# A nanobody against a RelE/StbE family addiction module toxin

Target, an addiction module toxin of the RelE/StbE family: MSYYNVEMTEKAKKQLLKMDSRTQIFILNYLKNTIEKLENPRSQGKLLRGKYKGSWRYRVGNYRLLATINDKKVLIYVFEIGHRREVYR

Starting nanobody, numbered sequentially rather than by an antibody scheme: EVQLVESGGGLVQPGGSLTLSCAASGSISDLYLAAWYRQAPGKKRELVAGILSDGGTAYMDSVKGRFTISRDNAKNSVYLQMNSLRAEDTAVYYCAAPSLRNLLPFYWGQGTLVTVSS

In silico complex, binder last:
């Protein structure tokens, strides 16, 4: 039983669907079998500053997943997926 | 909505082979991803293999070269061919499928037990 539900924005879904097959499969598995099973959603990843102040970043391989964590709704909301080399640090 | 039913599990000796089948109600041509997961007693459920609607696949490292995932859209079925089985492959195997529109949550089957034992 997961502690936080994970959802994706339509933008994030479109970004995922453009990736190669292995990446799509492993990102979905990471969200389902790692992130949704965290007792503390902040036990992995990193708090963001600057443009995305207050958002959270998770990593799977060479990809970064940007999310908001809403403790009141018990929800992790992934709004952007990007390759590590594509500008976002 | 999709319902998934696994079959083909059983008891097999190390080095043996099994083929798992997953029958989907509804068209699996509408499924974005079909995957096999497994869960051994006391362990976390882990991805074994996945196949996308375009035929692209991924495998966990410990099963590469031994397991093959495939799909047959005409039969609404997904298969896992398991060769060179080892004791550590013992687990309940689950078929799972997120749809394109509902990437989360996954639809899950009931599971089929694979026991690899001398």
């Amino acid at each position: 039983m997961s502690y936080y539900n994970v959802e994706m924005t339509e933008k994030a879904k479109k970004q995922l669907l453009k990736m190669d097959s292995r990446t799509q499969i492993f990102i979905l598995n990471y969200l389902k079998n790692t992130i949704e099973k965290l007792e503390n959603p902040r036990s992995q990843g990193k708090l963001l500053r600057g443009k995305y102040k207050g958002s959270w970043r998770y990593r799977v391989g060479n990809y970064r997943l940007l999310a908001t964590i809403n403790d009141k709704k018990v929800l992790i909301y992934v709004f952007e997926i990007g390759h590590r080399r594509e500008v976002y640090r | 909505e999709v319902q998934l039913v696994e079959s083909g599990g059983g008891l097999v000796q190390p080095g043996g082979s099994l083929t798992l089948s997953c029958a989907a109600s509804g068209s699996i041509s509408d499924l974005y991803l079909a995957a096999w997961y497994r869960q051994a007693p006391g362990k976390k459920r882990e991805l074994v293999a996945g196949i996308l609607s375009d035929g692209g696949t991924a495998y966990m490292d410990s099963v590469k070269g031994r397991f093959t995932i495939s799909r047959d859209n005409a039969k609404n079925s997904v298969y896992l061919q398991m060769n060179s089985l080892r004791a550590e492959d013992t687990a309940v195997y689950y078929c799972a499928a997120p749809s394109l529109r509902n990437l989360l949550p996954f639809y899950w089957g009931q599971g089929t037990l694979v026991t690899v034992s001398s």

All structures and outcomes here come from comparing computer predictions, and none is measured.

1. The predicted affinity of the p.Asp54Asn variant, set against the starting design, comes out ahead. This CDR2 replacement removes a negative charge while keeping nearly the same shape, and both side chains only graze target Ser21. The new contacts appear in CDR3, where binder Leu104 now lies against target Glu7 and Met8 and forms a backbone hydrogen bond with target Lys32. The local contacts do not explain that distant change. Asn54 is carried forward.

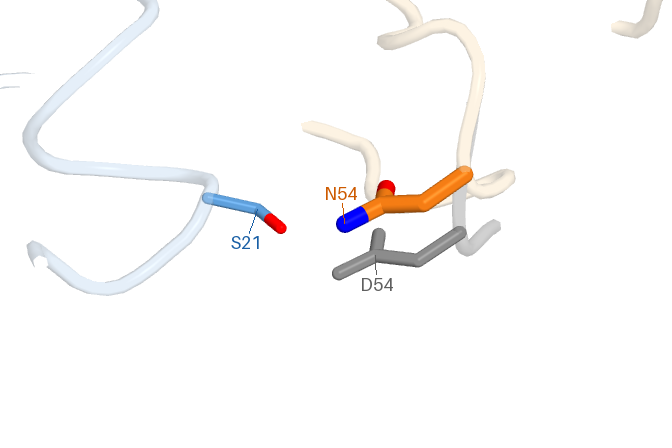
The p.Asp54Asn site beside target Ser21, with the old side chain in gray, the new one in orange and the target residue in blue. The close-ups each come from a single predicted structure, whose polar contacts are dashed; some don't hold up in repeat predictions, and the text doesn't count them.

2. Computed for p.Phe106Trp: essentially unaltered binding to the target, relative to the best design so far. In CDR3, either aromatic ring rests against target Lys32, whose long hydrocarbon stem offers a suitable surface. The larger indole finds no additional partner, and binder Leu104 loses its backbone hydrogen bond with the same lysine. Phe106 stays.

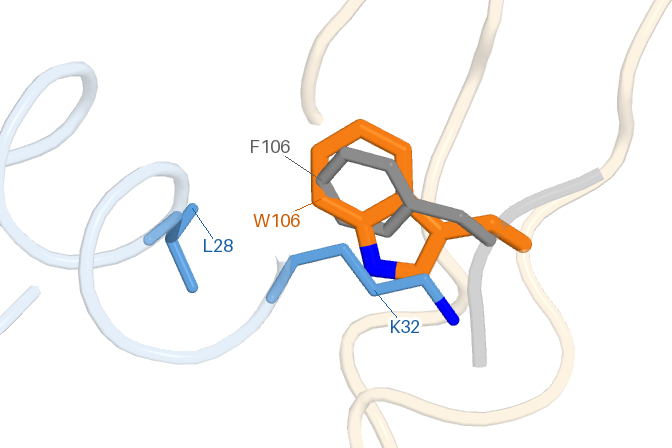
The p.Phe106Trp site with target Leu28 and Lys32.

3. For this binder, p.Asn102Ser is predicted to be binding-neutral. The CDR3 asparagine only brushes target Lys13, and the shorter serine has no lasting contact with the target. Elsewhere, binder Tyr32 parts from target Leu28 and binder Leu104 from target Met8, apparently at little cost. The replacement is not adopted.

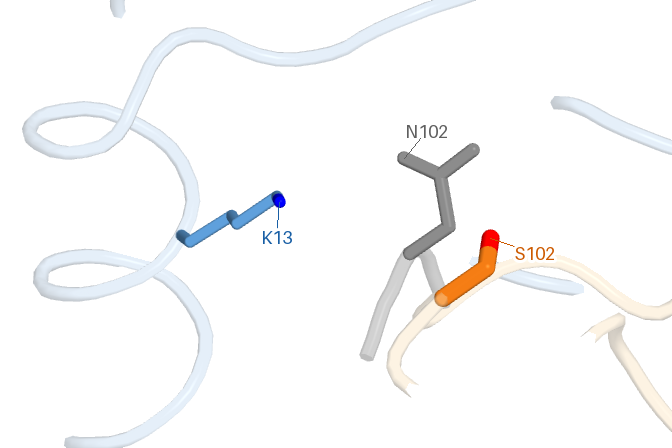
The p.Asn102Ser site with target Lys13.

4. The modelled affinity of the p.Leu103Phe variant, set against the best design so far, comes out about even. Leu103 in CDR3 lies against target Met8 and Lys13. Phenylalanine keeps these partners and also reaches target Leu16, Leu17 and Leu28, while neighbouring binder Leu104 loses Met8. This largely hydrophobic patch seems to have room for a ring, but wider contact brings no clear net gain. Leu103 stays.

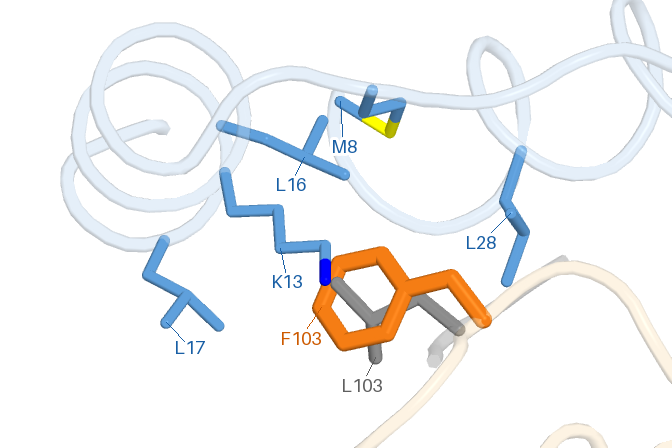
The p.Leu103Phe site with target Met8, Lys13, Leu16, Leu17 and Leu28.

5. Computed for p.Tyr32Leu: weaker binding to the target. Tyr32 in CDR1 fits against target Leu17 and Leu28 and forms a hydrogen bond with target Gln24, whereas leucine retains only the Leu17 contact. Tyrosine probably suits this mixed surface because it combines a broad nonpolar face with a polar tip. Leucine is shorter and has no side-chain group for hydrogen bonding. Tyr32 is retained.

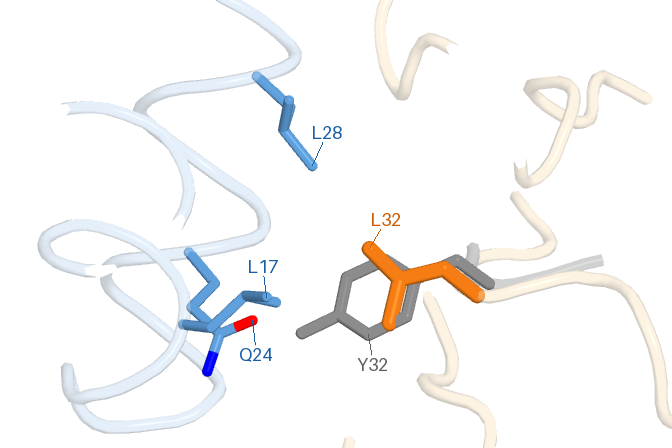
The p.Tyr32Leu site with target Leu17, Gln24 and Leu28.

6. For this binder, p.Ala58Ile is predicted to hinder binding severely. The CDR2 alanine nestles against Arg22, Ile25 and Phe26 on a target helix. With isoleucine, the nanobody cannot be placed reliably on the target, so no new contacts can be assigned. A likely reason is that a space fitted to a methyl group cannot take a larger, branched side chain. Ala58 stays.

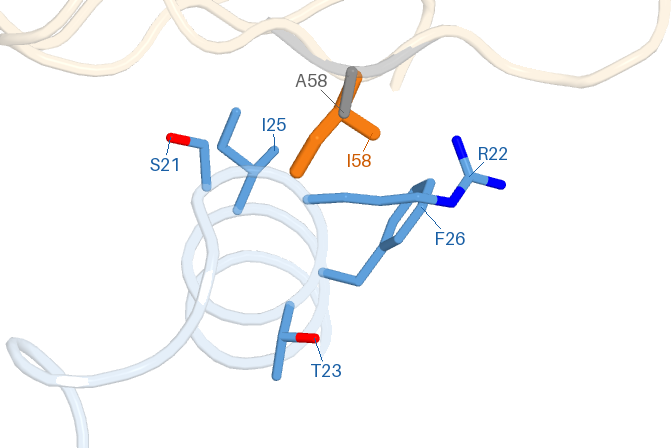
The p.Ala58Ile variant laid onto the earlier design's pose, with target Ser21, Arg22, Thr23, Ile25 and Phe26.

7. The predicted affinity of the p.Tyr59Arg variant comes out level with that of the best design so far. Tyr59 in CDR2 makes only glancing contact with target Phe26. Arginine instead forms a backbone hydrogen bond with target Arg22, while binder Leu104 loses its contact with target Met8. The new bond may be worth little, or may be offset by placing a positive charge near another. Tyr59 stays.

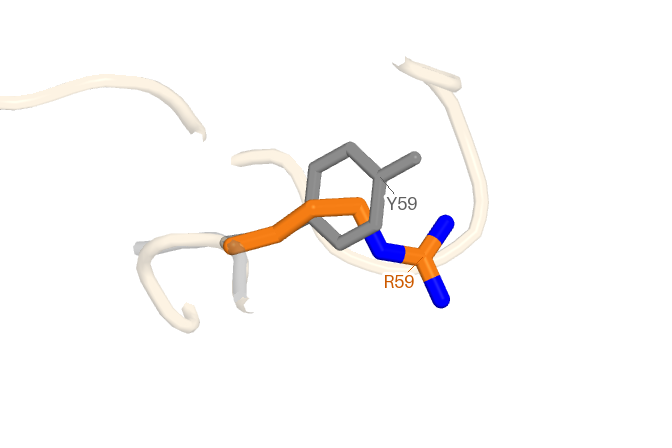
The p.Tyr59Arg site, with no target residue close enough to be drawn.

8. Computed for p.Leu52Asn: much weaker binding to the target. Leu52 in CDR2 covers target Ser21, Gln24 and Ile25. Asparagine, similar in size but polar, exchanges all of that packing for a hydrogen bond with Ser21. Although the target's serine and glutamine are polar, this face of the helix appears to need a close nonpolar cover more than a hydrogen-bonding partner. Leu52 is retained.

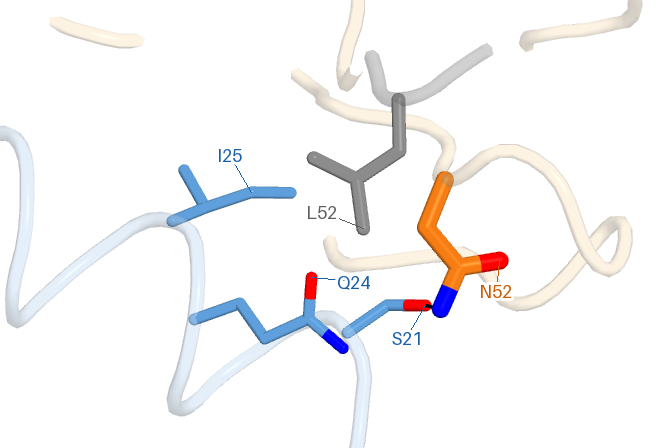
The p.Leu52Asn site with target Ser21, Gln24 and Ile25.

9. For this binder, p.Tyr59Phe is expected to leave binding about the same. Without its hydroxyl, the CDR2 ring still skims target Phe26 and now also brushes target Arg22. Since tyrosine, arginine and phenylalanine fare alike, position 59 seems to be a tolerant site at the rim of the interface. The replacement is not adopted.

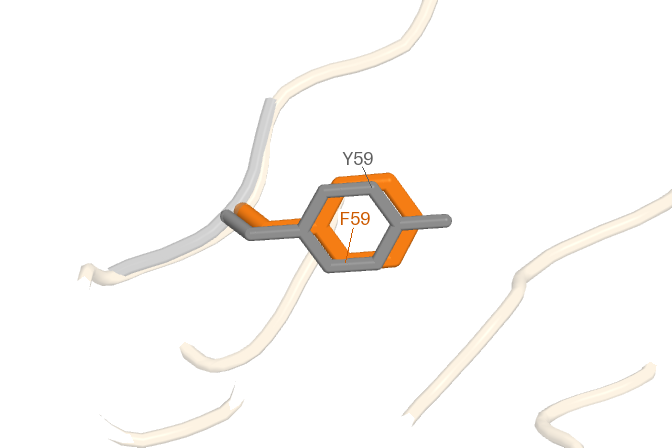
The p.Tyr59Phe site, with no target residue near enough to appear.

10. The computed affinity of the p.Pro105Arg variant, set against the best design so far, comes out ahead. The CDR3 proline has only marginal contact with target Lys32, and arginine has no persistent target partner, so direct contacts do not explain the gain. Removing proline's constraint on the backbone might let the loop settle more comfortably between binder Leu104 and Phe106, but this is conjecture. Arg105 is carried forward alongside Asn54.

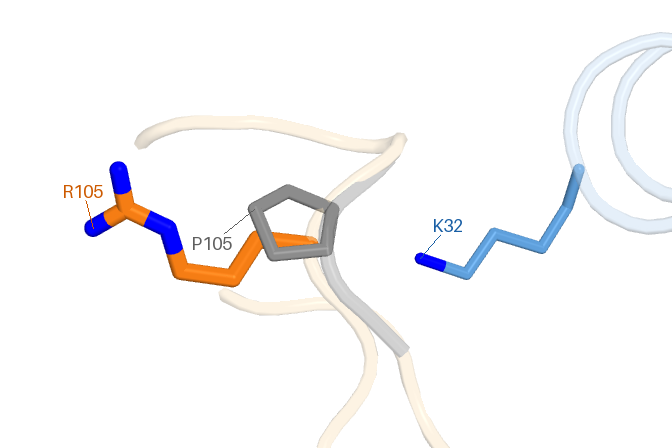
The p.Pro105Arg site with target Lys32.

11. Computed for p.Leu31Phe: little or no change in binding to the target. Neither side chain at this CDR1 position stays in contact with the toxin, although adjacent binder Tyr32 does. Extra hydrophobic surface presumably offers nothing when no target surface is there to meet it. Leu31 stays.

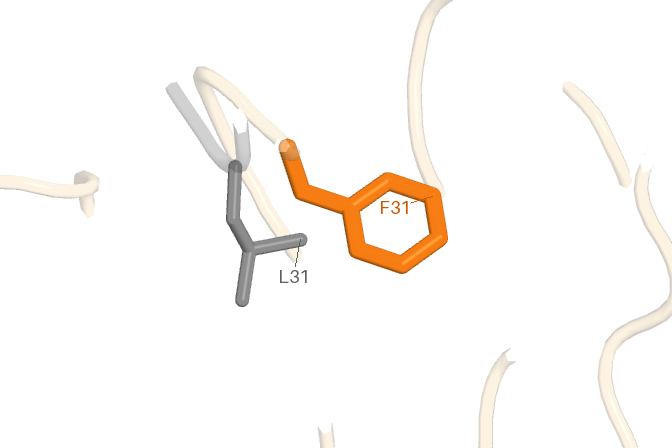
The p.Leu31Phe site, with no target residue close enough to be drawn.

12. For this binder, p.Gly56Ala is predicted to hinder binding. Gly56 in CDR2 lightly touches target Ser21 and Ile25. Alanine keeps only the light contact with Ser21, and binder Leu52 no longer rests against target Gln24. Glycine allows close approach and backbone angles that other residues disfavor, so even a methyl group may shift the loop. Gly56 is retained.

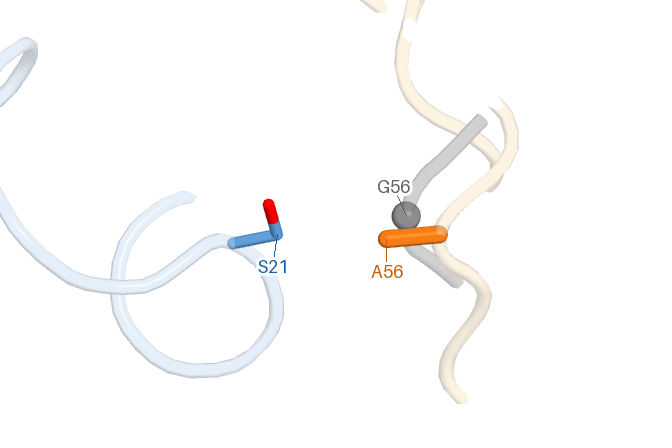
The p.Gly56Ala site with target Ser21.

13. The modelled affinity of the p.Gly56Leu variant comes out far behind that of the best design so far. Leucine presses against target Ser21, which glycine only grazes, and binder Leu47 gains contact with target Ile25. However, binder Leu52 loses target Gln24 and Ile25, and binder Ala58 loses target Phe26. The penalty grows from alanine to leucine, suggesting that bulk at position 56 pries the rest of CDR2 away from the helix. Gly56 stays.

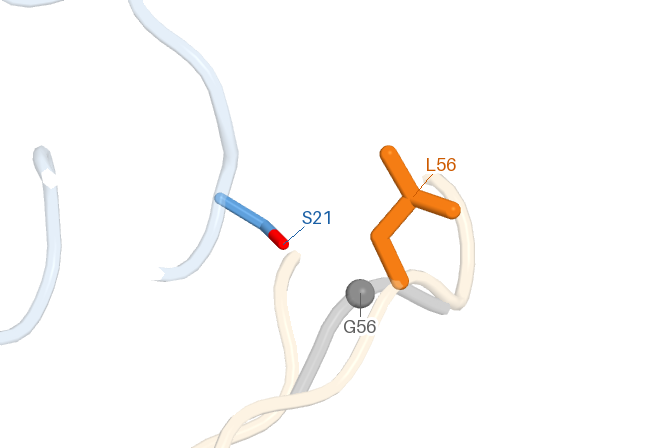
The p.Gly56Leu site with target Ser21.

14. Computed for p.Phe106Gln: much weaker binding to the target. Glutamine still lies against target Lys32, binder Tyr37 gains a hydrogen bond with target Asn33, and binder Leu103 reaches target Leu28. Binder Tyr32 loses target Leu28 and binder Leu104 loses target Met8, but the same losses accompany the neutral p.Asn102Ser and are unlikely to be the whole cause. Because tryptophan is tolerated here, the better inference is that this CDR3 position needs a large nonpolar, perhaps aromatic, surface. Phe106 is retained.

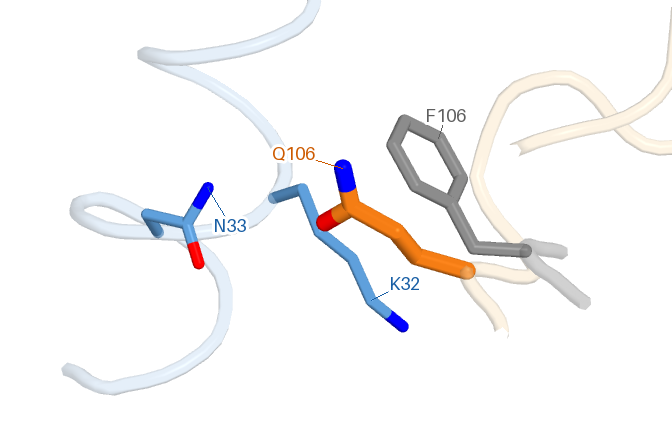
The p.Phe106Gln site with target Lys32 and Asn33.

15. For this binder, p.Gly50Ile is expected to hinder binding greatly. Gly50, at the start of CDR2, just reaches target Ile25, and the isoleucine variant yields no trustworthy bound arrangement. A hydrophobic side chain might seem a good match for the target's isoleucine, but it probably occupies space that the helix needs. Gly50 stays.

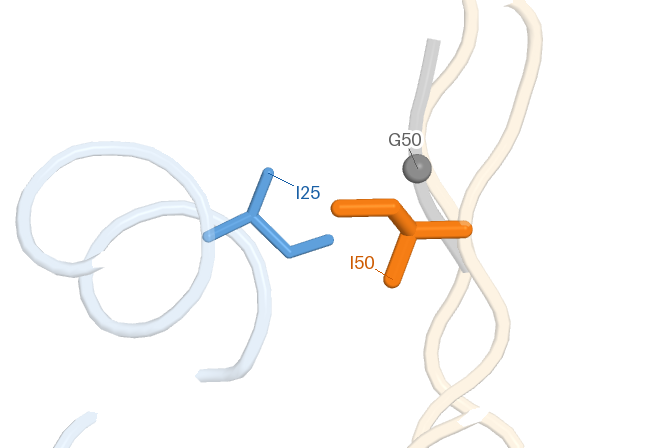
The p.Gly50Ile site with target Ile25.

16. The predicted affinity of the p.Gly50Arg variant, set against the best design so far, comes out far behind. Glycine's slight contact with target Ile25 again gives way to a complex too uncertain to interpret. A branched hydrocarbon and a flexible cation fare similarly here, which points to size rather than charge as the shared problem. A residue with little contact can thus matter for the room it leaves. Gly50 is retained.

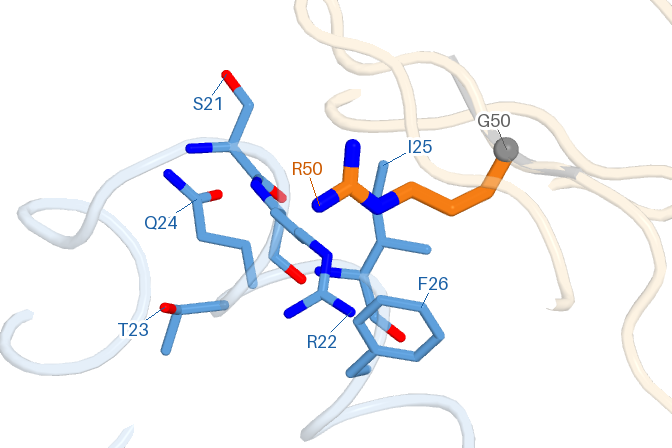
The p.Gly50Arg variant laid onto the earlier design's pose, with target residues Ser21 through Phe26.

17. Computed for p.Ala34Leu: tighter binding to the target. Neither alanine nor leucine at this CDR1 position makes sustained contact with the toxin, so the contacts leave the gain unexplained. The larger side chain may fill space within the nanobody and steady the segment carrying binder Tyr32 and Leu33, which do meet the target. Leu34 is carried forward with Asn54 and Arg105.

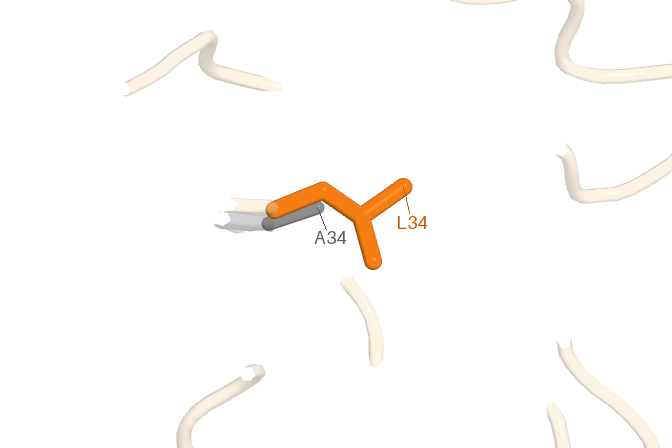
The p.Ala34Leu site, with no target residue near enough to appear.

18. For this binder, p.Ala58Gly is predicted to hinder binding. Without the methyl group, the snug CDR2 fit against target Arg22, Ile25 and Phe26 dwindles to light contact with Arg22 and Ile25. Binder Leu47 gains target Ile25 and binder Asp61 forms a salt bridge with target Arg22, but these do not make up the loss. Taken with the isoleucine variant, this suggests a site sized for a small side chain. Ala58 stays.

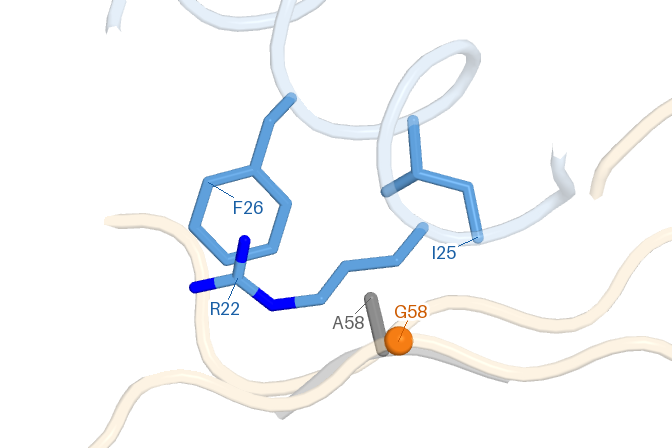
The p.Ala58Gly site with target Arg22, Ile25 and Phe26.

The best design overall carries p.Ala34Leu, p.Asp54Asn and p.Pro105Arg. Its predicted binding is far better than that of the starting nanobody, and its interface is modelled with confidence.

Final nanobody: EVQLVESGGGLVQPGGSLTLSCAASGSISDLYLLAWYRQAPGKKRELVAGILSNGGTAYMDSVKGRFTISRDNAKNSVYLQMNSLRAEDTAVYYCAAPSLRNLLRFYWGQGTLVTVSS

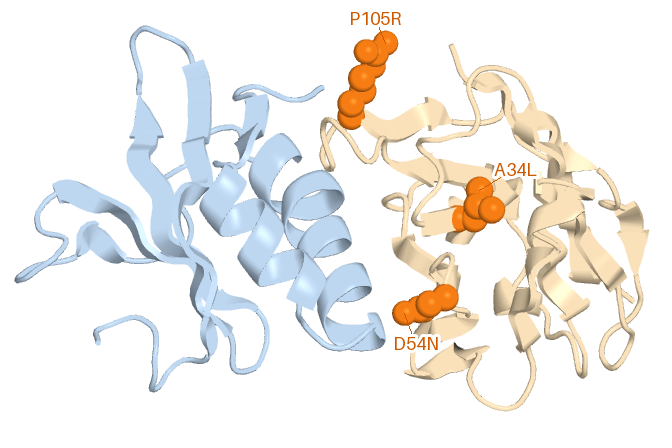
The whole final complex, with the target in pale blue, the binder in pale orange and the side chains that differ from the start as orange spheres.

The predictions favor a binder that fits closely against the target's helical surface from Ser21 to Asn33. In CDR2, this means a nonpolar leucine at binder position 52 over target Ser21, Gln24 and Ile25, a small alanine at 58 against target Arg22, Ile25 and Phe26, and glycines at 50 and 56. Tyrosine is preferred to leucine at binder position 32, where it combines packing with a hydrogen bond to target Gln24. An aromatic ring is favored at binder position 106, beside target Lys32.

Other contacts complete the modelled interface. Binder Leu33 meets target Ile25, while in the framework Leu47 meets target Phe26 and Asn29, and Tyr37 and Arg45 form hydrogen bonds with target Asn29 and Asn33, respectively. In CDR3, Leu100 makes a backbone hydrogen bond with target Lys13, and Leu104 spans the target's Val6 to Met8 strand and Leu31. None of these binder positions is varied, so their preferences remain untested. Binder position 103, against target Lys13 and Leu28, accepts leucine or phenylalanine.

The predictions disfavor added bulk at binder positions 50, 56 and 58, removal of the methyl group at 58, and polar amides in place of the hydrophobic side chains at 52 and 106, even when a new hydrogen bond or salt bridge appears. They favor preserving the close-packed centre and adding Leu34, Asn54 and Arg105 around it, residues that themselves touch the target lightly or not at all.